Reading the interface of a minibinder for a pentatricopeptide repeat protein

The target is a pentatricopeptide repeat-containing protein from Heracleum sosnowskyi, or possibly one domain of it. The site lies on helices near the start of the chain, where hydrophobic and small residues are flanked by polar and charged ones.

Target sequence: MDTAFWNAVIVGCTQNGYYLDSLRTFNLMRRETQVSHDSITLVSVISACGNLELLLEGQRSHGLAVKTLVDADIRVQNALIAMYGKLGEVHSAHLVFNFCNNRNLCSWNCMISALSQNNDAKEALALFHSLDFEPNEITIATIISVCTQLGLAGFGKQIHGYDFRFQFHKIHL

Starting binder, 73 residues: MSKEEKKKQKKELKPIMLRVLKGIIGKASKQYDDKTKKEAEKLAKKLKKNSSEKELEEVRKFIRKVNKKLEKK

A model of the two together, with the target as the first chain:
């Protein structure tokens, strides 16, 4: 069984919410001396750790990504940001975000969401103001949630209908 | 890897792969069309009857195909 075989099962487990099975399958994969994980493997494993709220397993997966140099892949970096957000480890999410090479919109969405999930709504809004990509549906949904936390429900309705970046100048932070 | 270790590995994979197929069959997921759910049902019945390397590979190929569909959409 090759890396592609193991990845199909690990990804399938994570996509269907069987997070423990994803981790169990990864452990079986690691018993194979001639099979190595890749970025696809660790994205699913890191996601499973975040959804299970397993801080130590998430930190081990992060360390493994660094040791094997798959942490250079933006997909792995974004998965780590999202995981640390779910784990309440905002400082660790920030560290990964700040050390990303070639951040994409997903990187920004993951970090904004991490801040929003952890009662840092003002910082999430400030980070959105710094966004230099065109927002997508995920960006919009996340910022509406941020605005609701800050008591800006009227502005959240307007953001849904307008370009978010140009409207934020009207909000007092 | 010994013959006994490979046999143990297949024993541990079978229930995991059956759970993935059950997750695809589960109607709570809007991610999957009826054609995909029907194929998952067929493969789950096959895998329950026989868990040879051939059946595991057939189920793995199906799971990979489904995973790719979800990544695109």
């Amino acid at each position: 069984m090759d890396t592609a075989f193991w990845n199909a099962v690990i990804v399938g487990c994570t996509q269907n919410g069987y997070y423990l099975d994803s981790l169990r399958t990864f452990n079986l994969m690691r018993r194979e001396t001639q099979v190595s994980h890749d970025s696809i493997t660790l994205v699913s494993v890191i996601s499973a750790c975040g959804n299970l709220e397993l801080l130590l397993e998430g930190q081990r997966s992060h360390g493994l990504a660094v040791k094997t140099l798959v942490d250079a892949d933006i997909r792995v970096q974004n998965a780590l940001i999202a995981m640390y957000g779910k784990l309440g480890e905002v400082h660790s999410a920030h560290l990964v975000f700040n050390f990303c090479n070639n951040r994409n919109l997903c990187s920004w969405n993951c970090m904004i969401s991490a801040l929003s999930q952890n009662n840092d709504a003002k910082e999430a809004l400030a980070l959105f103001h710094s966004l230099d990509f065109e927002p997508n549906e995920i960006t919009i949904a996340t910022i509406i949630s941020v605005c609701t936390q800050l008591g800006l429900a009227g502005f959240g309705k307007q953001i849904h209908g307008y370009d978010f970046r140009f409207q934020f100048h009207k909000i007092h932070l | 890897m010994s013959k006994e270790e490979k046999k143990k590995q297949k024993k541990e994979l079978k229930p995991i792969m059956l759970r993935v197929l059950k997750g695809i069959i589960g109607k709570a997921s809007k991610q999957y069309d009826d054609k995909t759910k029907k194929e998952a049902e067929k493969l789950a019945k096959k895998l329950k009857k026989n868990s040879s390397e051939k059946e595991l590979e057939e189920v793995r190929k199906f799971i990979r195909k489904v995973n790719k569909k979800l990544e695109k959409k």

The binder meets the site mainly through helices 1 and 3. Each mutant changes the best binder so far, called the incumbent, and is compared with it. All structures and outcomes here are computed, and none has been measured.

What happens with Met1→Arg + Arg19→Phe + Arg64→Phe, at the binder's first residue and in helices 1 and 3?

Result: Predicted affinity decreases sharply, and the mutant cannot be placed reliably on the target. In the starting binder, Met1 contacts target Glu32, Arg19 forms a salt bridge with target Asp21, and Arg64 grazes target Ala8. Phenylalanine cannot keep that bridge, which may contribute, though any of the changes could be responsible.

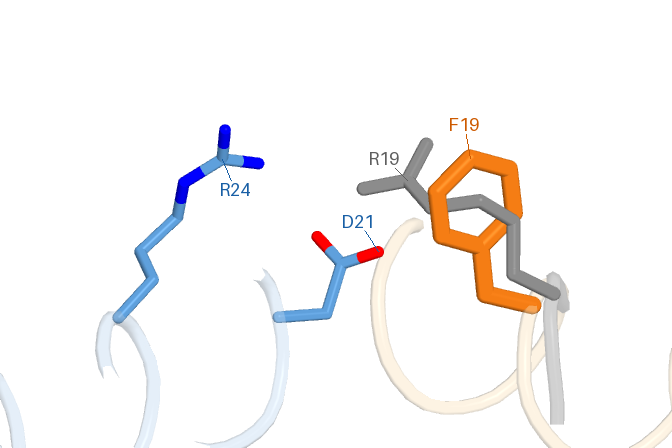
Arg19→Phe beside target Asp21 and Arg24, with the old side chain gray, the new one orange and target residues blue. Only one of the repeated predictions is pictured each time, with dashes for its possible hydrogen bonds; a bond that most other predictions lack is treated as absent in the text.

How does Gln9→Leu, in helix 1, fare?

Result: Predicted affinity increases, and this mutant becomes the incumbent. Binder Gln9 lies against target Trp6 and hydrogen-bonds to target Glu32. Leucine gives up that bond, keeps the tryptophan contact and adds target Leu28. A nonpolar side chain probably suits these hydrophobic neighbors, enough to outweigh losses that include binder Glu12's salt bridge to target Arg31.

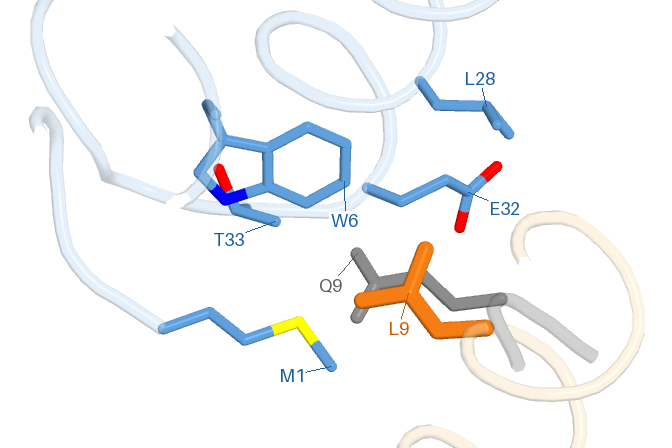
Gln9→Leu with target Trp6, Leu28 and Glu32.

What follows from Lys6→Met + Val20→Ile in helix 1, together with Arg64→Ala in helix 3?

Result: The combination is predicted to be beneficial, and all three changes are carried forward. Binder Val20 rests on target Gly12 and Cys13, and isoleucine, one carbon larger, also reaches target Val9. Binder Met6 now brushes target Met1, while position 64 still only grazes target Ala8. Fuller packing at position 20 is a plausible cause, but it is not tested alone.

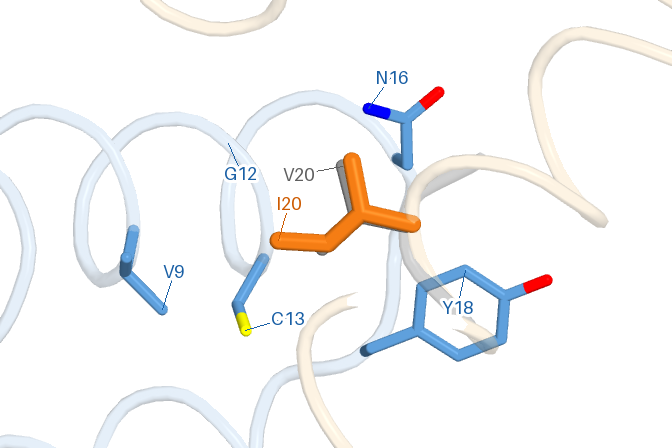
Val20→Ile with target Val9, Gly12 and Cys13.

What does Ile24→Arg, a turn farther along helix 1, do?

Result: Predicted affinity is much lower. The isoleucine has only glancing contact with target Asn16, and arginine skims both that residue and target Gly12. A long, charged side chain may be hard to accommodate here without an acidic partner, although such light contacts do not explain the size of the loss.

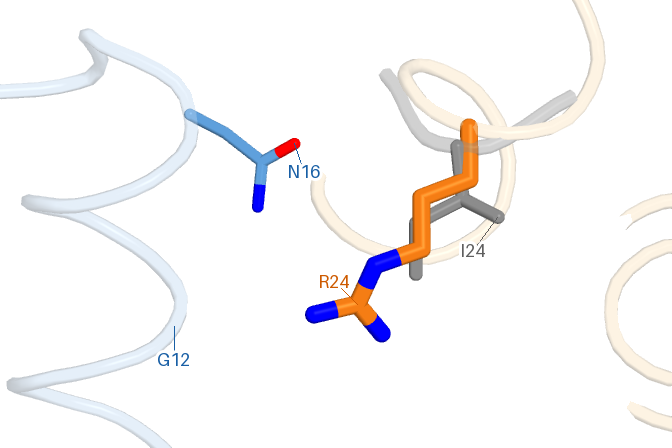
Ile24→Arg near target Gly12 and Asn16.

How does the incumbent respond to Ile20→Glu?

Result: The change is predicted to be strongly deleterious. Glutamate keeps isoleucine's contacts with target Val9, Gly12 and Cys13, and even adds a hydrogen bond to the cysteine's backbone. The likely cost is stripping water from a carboxylate against a largely nonpolar patch, which a hydrogen bond seldom repays.

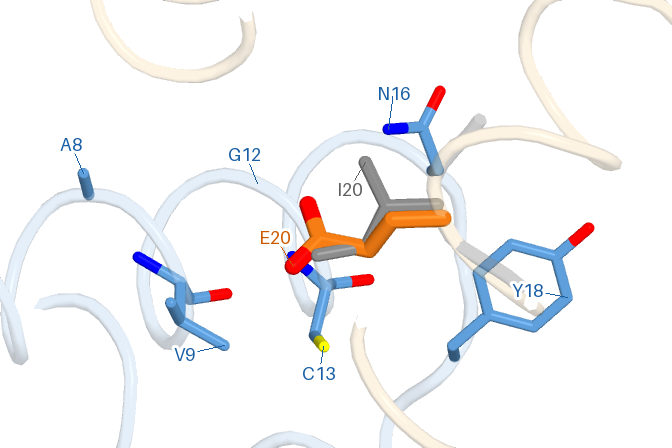
Ile20→Glu with target Val9, Gly12 and Cys13.

What about Ile24→Arg + Lys37→Leu + Lys73→Gln, in helix 1, helix 2 and the tail?

Result: Predicted affinity decreases greatly. Binder positions 37 and 73 have no lasting contact with the target before or after. Binder Arg24 brushes target Gln15 and Asn16, and binder Tyr32 loses its hydrogen bond to that asparagine. Since Ile24→Arg alone gives a similar outcome, it is the likeliest cause.

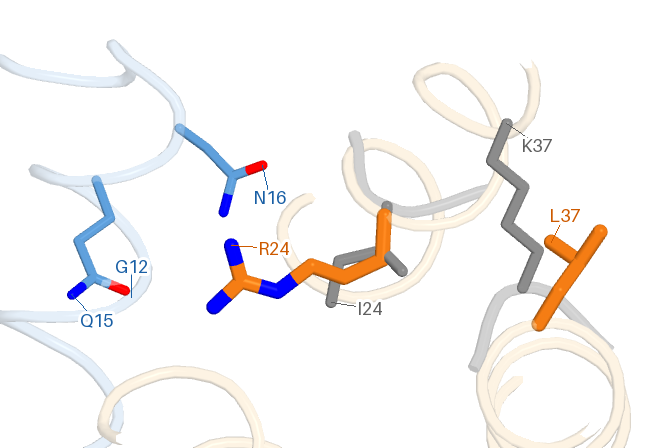
Ile24→Arg + Lys37→Leu, shown with target Gly12, Gln15 and Asn16.

Where does Glu12→Lys + Leu70→Val + Glu71→Ala, in helix 1 and the end of helix 3, lead?

Result: The set is predicted to be neutral, so the incumbent stays. Binder Lys12 keeps glutamate's contact with target Leu28 and adds a salt bridge to target Glu32. Valine meets target Gln15 as leucine does, and binder position 71 remains unengaged. The new bridge may be worth little, or the other changes may offset it.

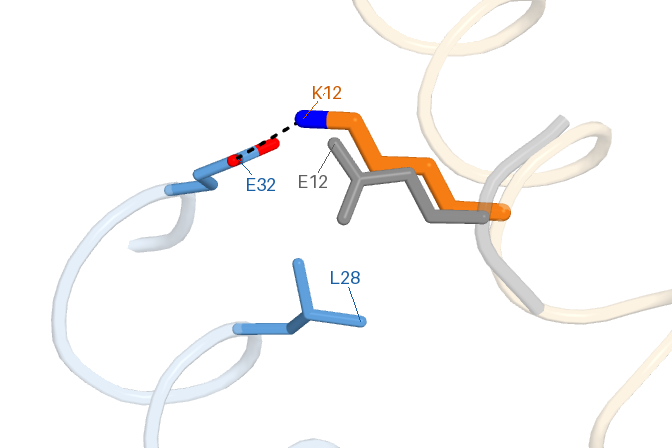
Glu12→Lys with target Leu28 and Glu32.

What is the effect of Met1→Gln + Ile20→Phe + Ile63→Ser, the last of these in helix 3?

Result: Predicted affinity is far lower. Phenylalanine keeps target Gly12 but trades target Val9 and Cys13 for Asn16, suggesting that the ring does not fit where isoleucine sits. Binder Ser63 stays against target Ala8 and hydrogen-bonds to its backbone, but offers less nonpolar surface. Binder Gln1 loses methionine's contact with target Thr33. Each could share the blame.

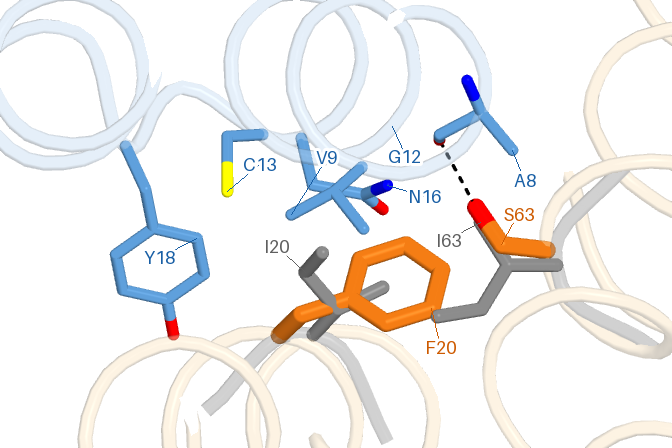
Ile20→Phe + Ile63→Ser with target Ala8, Val9, Gly12, Cys13 and Asn16.

What comes of removing a charge from helix 3 with Glu57→Asn?

Result: Predicted affinity is about the same, and the change is not kept. Both side chains only graze target Phe5, so the charge seems to matter little here.

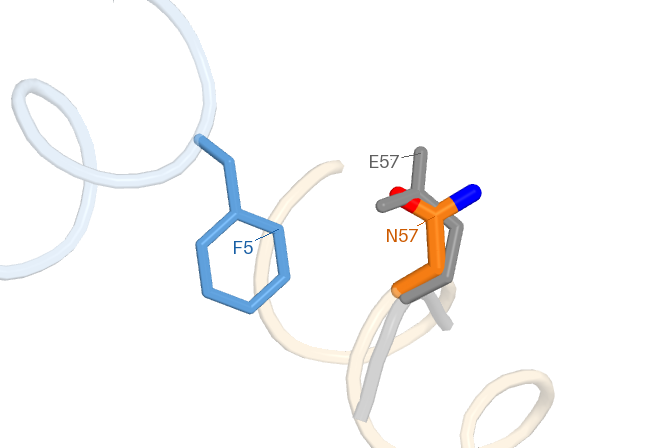
Glu57→Asn near target Phe5.

And what of Glu57→Asp, which keeps the charge on a shorter side chain?

Result: This too is predicted to be neutral, and Glu57 stays. Aspartate makes the same marginal contact with target Phe5. Taken together, the two mutants suggest an edge position that tolerates different polar residues.

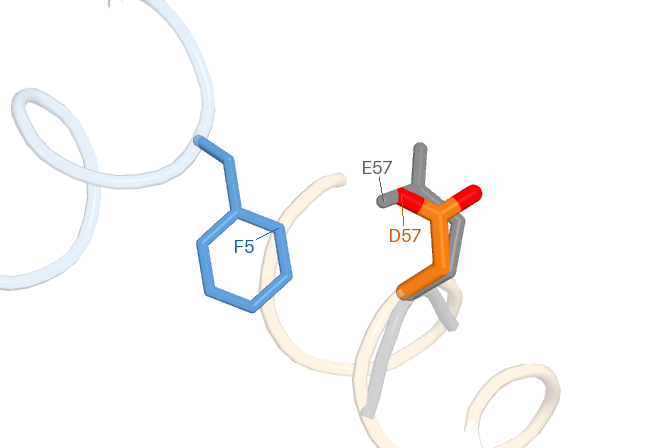
Glu57→Asp near target Phe5.

How does Ile20→Ala + Glu57→Ala + Asn67→Gln, spanning helices 1 and 3, compare?

Result: Predicted affinity decreases steeply, and no dependable binding arrangement emerges. Alanine is probably too small to cover target Val9, Gly12 and Cys13 as isoleucine does. The incumbent's Asn67 contacts target Val11 and hydrogen-bonds to the backbone of target Ala8, a geometry that the longer glutamine might upset. Given its tolerance so far, position 57 is a weaker suspect.

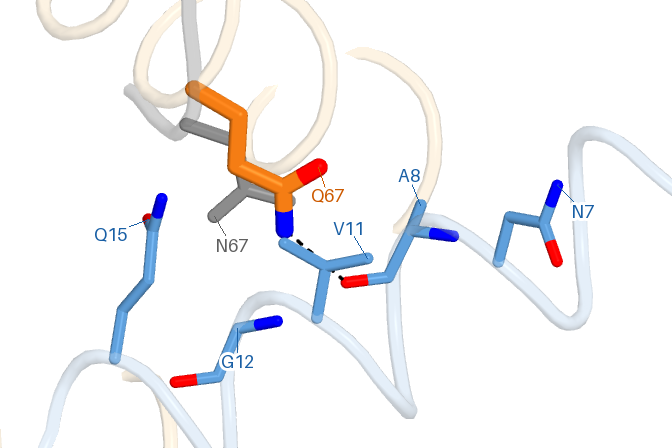
Asn67→Gln with target Ala8, Val11 and Gln15.

What happens with Glu12→Arg + Leu13→Pro in helix 1, joined by Arg60→Tyr in helix 3?

Result: The trio is predicted to be highly deleterious, leaving the binder's placement uncertain. In the incumbent, Leu13 nestles among target Met1, Phe5 and Trp6, Glu12 meets target Leu28, and Arg60 lies on target Phe5 and Ala8. Proline would shrink the hydrophobic contact and tends to break helices, making it a reasonable but unproven culprit.

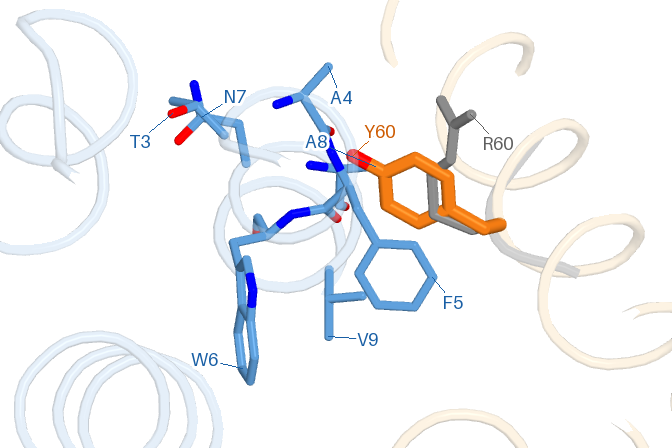
Arg60→Tyr, with the mutant laid onto the earlier design's pose, near target Phe5 and Ala8.

What does Ile16→Trp + Tyr32→Leu + Ala64→Ser, in helix 1, a loop and helix 3, bring?

Result: Predicted affinity is lower. Binder Ile16 contacts target Asp21, and tryptophan extends that reach to target Arg24, Thr25 and Leu28. Binder Leu32, however, loses tyrosine's hydrogen bond to target Asn16, while serine, like alanine, only skims target Ala8. The lost bond or the ring's bulk may outweigh the wider contact.

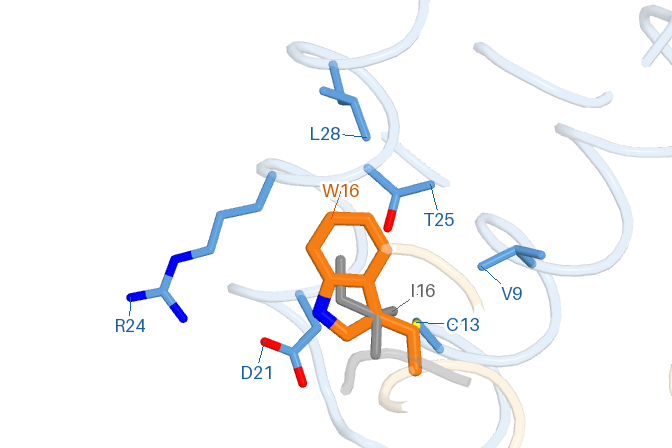
Ile16→Trp with target Asp21, Arg24, Thr25 and Leu28.

How does Glu12→Asp + Leu13→Glu + Arg60→Asn turn out?

Result: Predicted affinity is much lower, and the complex cannot be modelled with confidence. Glutamate would put a charge where binder Leu13 meets target Met1, Phe5 and Trp6, probably a poor match. Both mutants that replace this leucine fare badly, but both also alter positions 12 and 60, so its importance remains an inference.

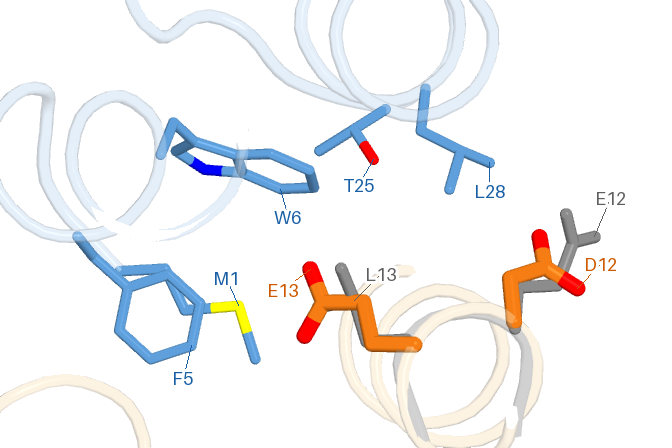
Leu13→Glu + Glu12→Asp, with the mutant laid onto the earlier design's pose, near target Met1, Phe5, Trp6 and Leu28.

What follows from Glu12→Lys + Arg60→Ala + Glu71→Ala?

Result: Predicted affinity is higher, and this mutant becomes the incumbent. Binder Lys12 again bridges to target Glu32, and binder Ala71 brushes target Gln15. Binder Ala60 gives up target Ala8 but keeps target Phe5, which binder Leu56 now also reaches. Binder Lys27 gains a hydrogen bond to the backbone of target Gln15, while binder Tyr32 loses its bond to target Asn16. The changes at 12 and 71 were neutral alongside Leu70→Val, so removing a bulky charge beside the phenylalanine ring may be what helps. Alternatively, the valine may have masked their benefit.

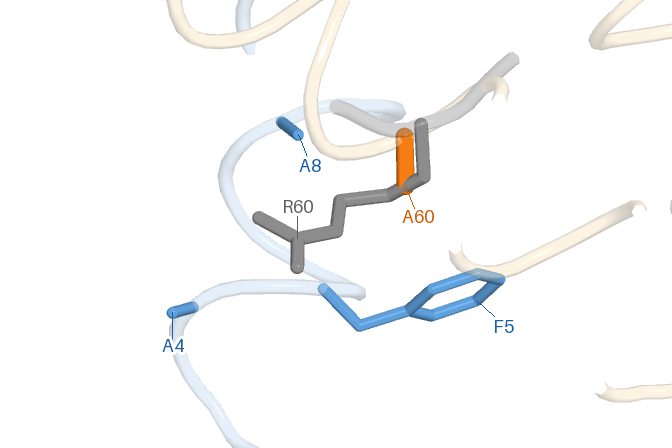
Arg60→Ala with target Ala4, Phe5 and Ala8.

What is the effect of Leu9→Ile + Arg19→Met + Ala60→Leu?

Result: Predicted affinity decreases, so the incumbent stands. Binder Ile9 keeps target Trp6 but exchanges target Leu28 for Met1. Binder Met19 contacts target Tyr18 and Asp21 without arginine's salt bridge, and binder Lys12 also loses its bridge to target Glu32. Binder Leu60 reaches target Ala8 as well as Phe5. The lost charge pairs may explain the outcome, but the changes are not separated.

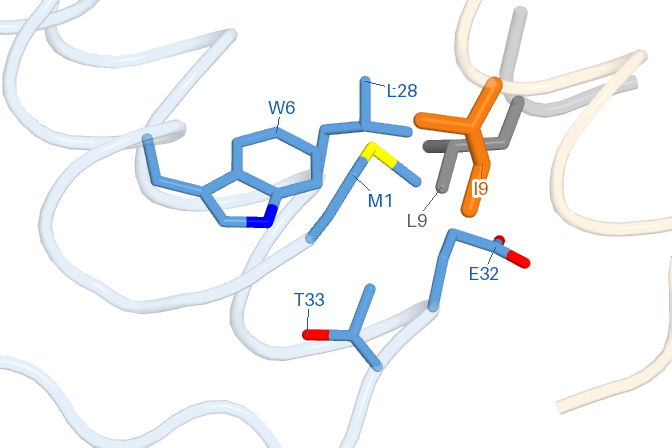
Leu9→Ile with target Met1, Trp6 and Leu28.

The best design overall carries Lys6→Met + Gln9→Leu + Glu12→Lys + Val20→Ile + Arg60→Ala + Arg64→Ala + Glu71→Ala. Its predicted affinity is far higher than the starting binder's, and its interface is modelled with confidence.

Final sequence: MSKEEMKKLKKKLKPIMLRILKGIIGKASKQYDDKTKKEAEKLAKKLKKNSSEKELEEVAKFIAKVNKKLAKK

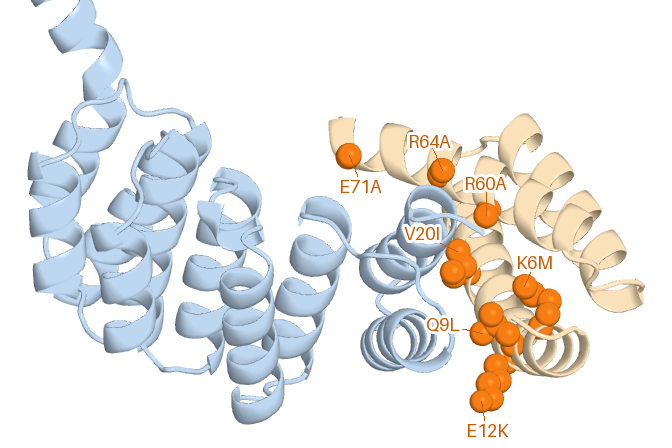
The final complex, with the target pale blue, the binder pale orange and side chains that differ from the start as orange spheres.

The predictions favor a hydrophobic stripe along binder helix 1: leucine at 9 against target Trp6 and Leu28, leucine at 13 among target Met1, Phe5 and Trp6, methionine at 17 on target Phe5 and Val9, and isoleucine at 20 over target Val9, Gly12 and Cys13. Single changes support nonpolar residues at 9 and 20. The case for 13 rests on combined changes, and that for 17 on the structure alone.

Around this stripe, the favored design pairs binder Lys12 and Arg19 with target Glu32 and Asp21, respectively. On helix 3 it has small side chains at 60 and 64, keeps Ile63 and the hydrogen-bonding Asn67 against target Ala8, and seems to allow some freedom at 57. The predictions argue most directly against glutamate at 20 and arginine at 24. With less certainty, they also discourage a much larger or smaller residue at 20, proline or an acid at 13, and giving up the salt bridge at 19.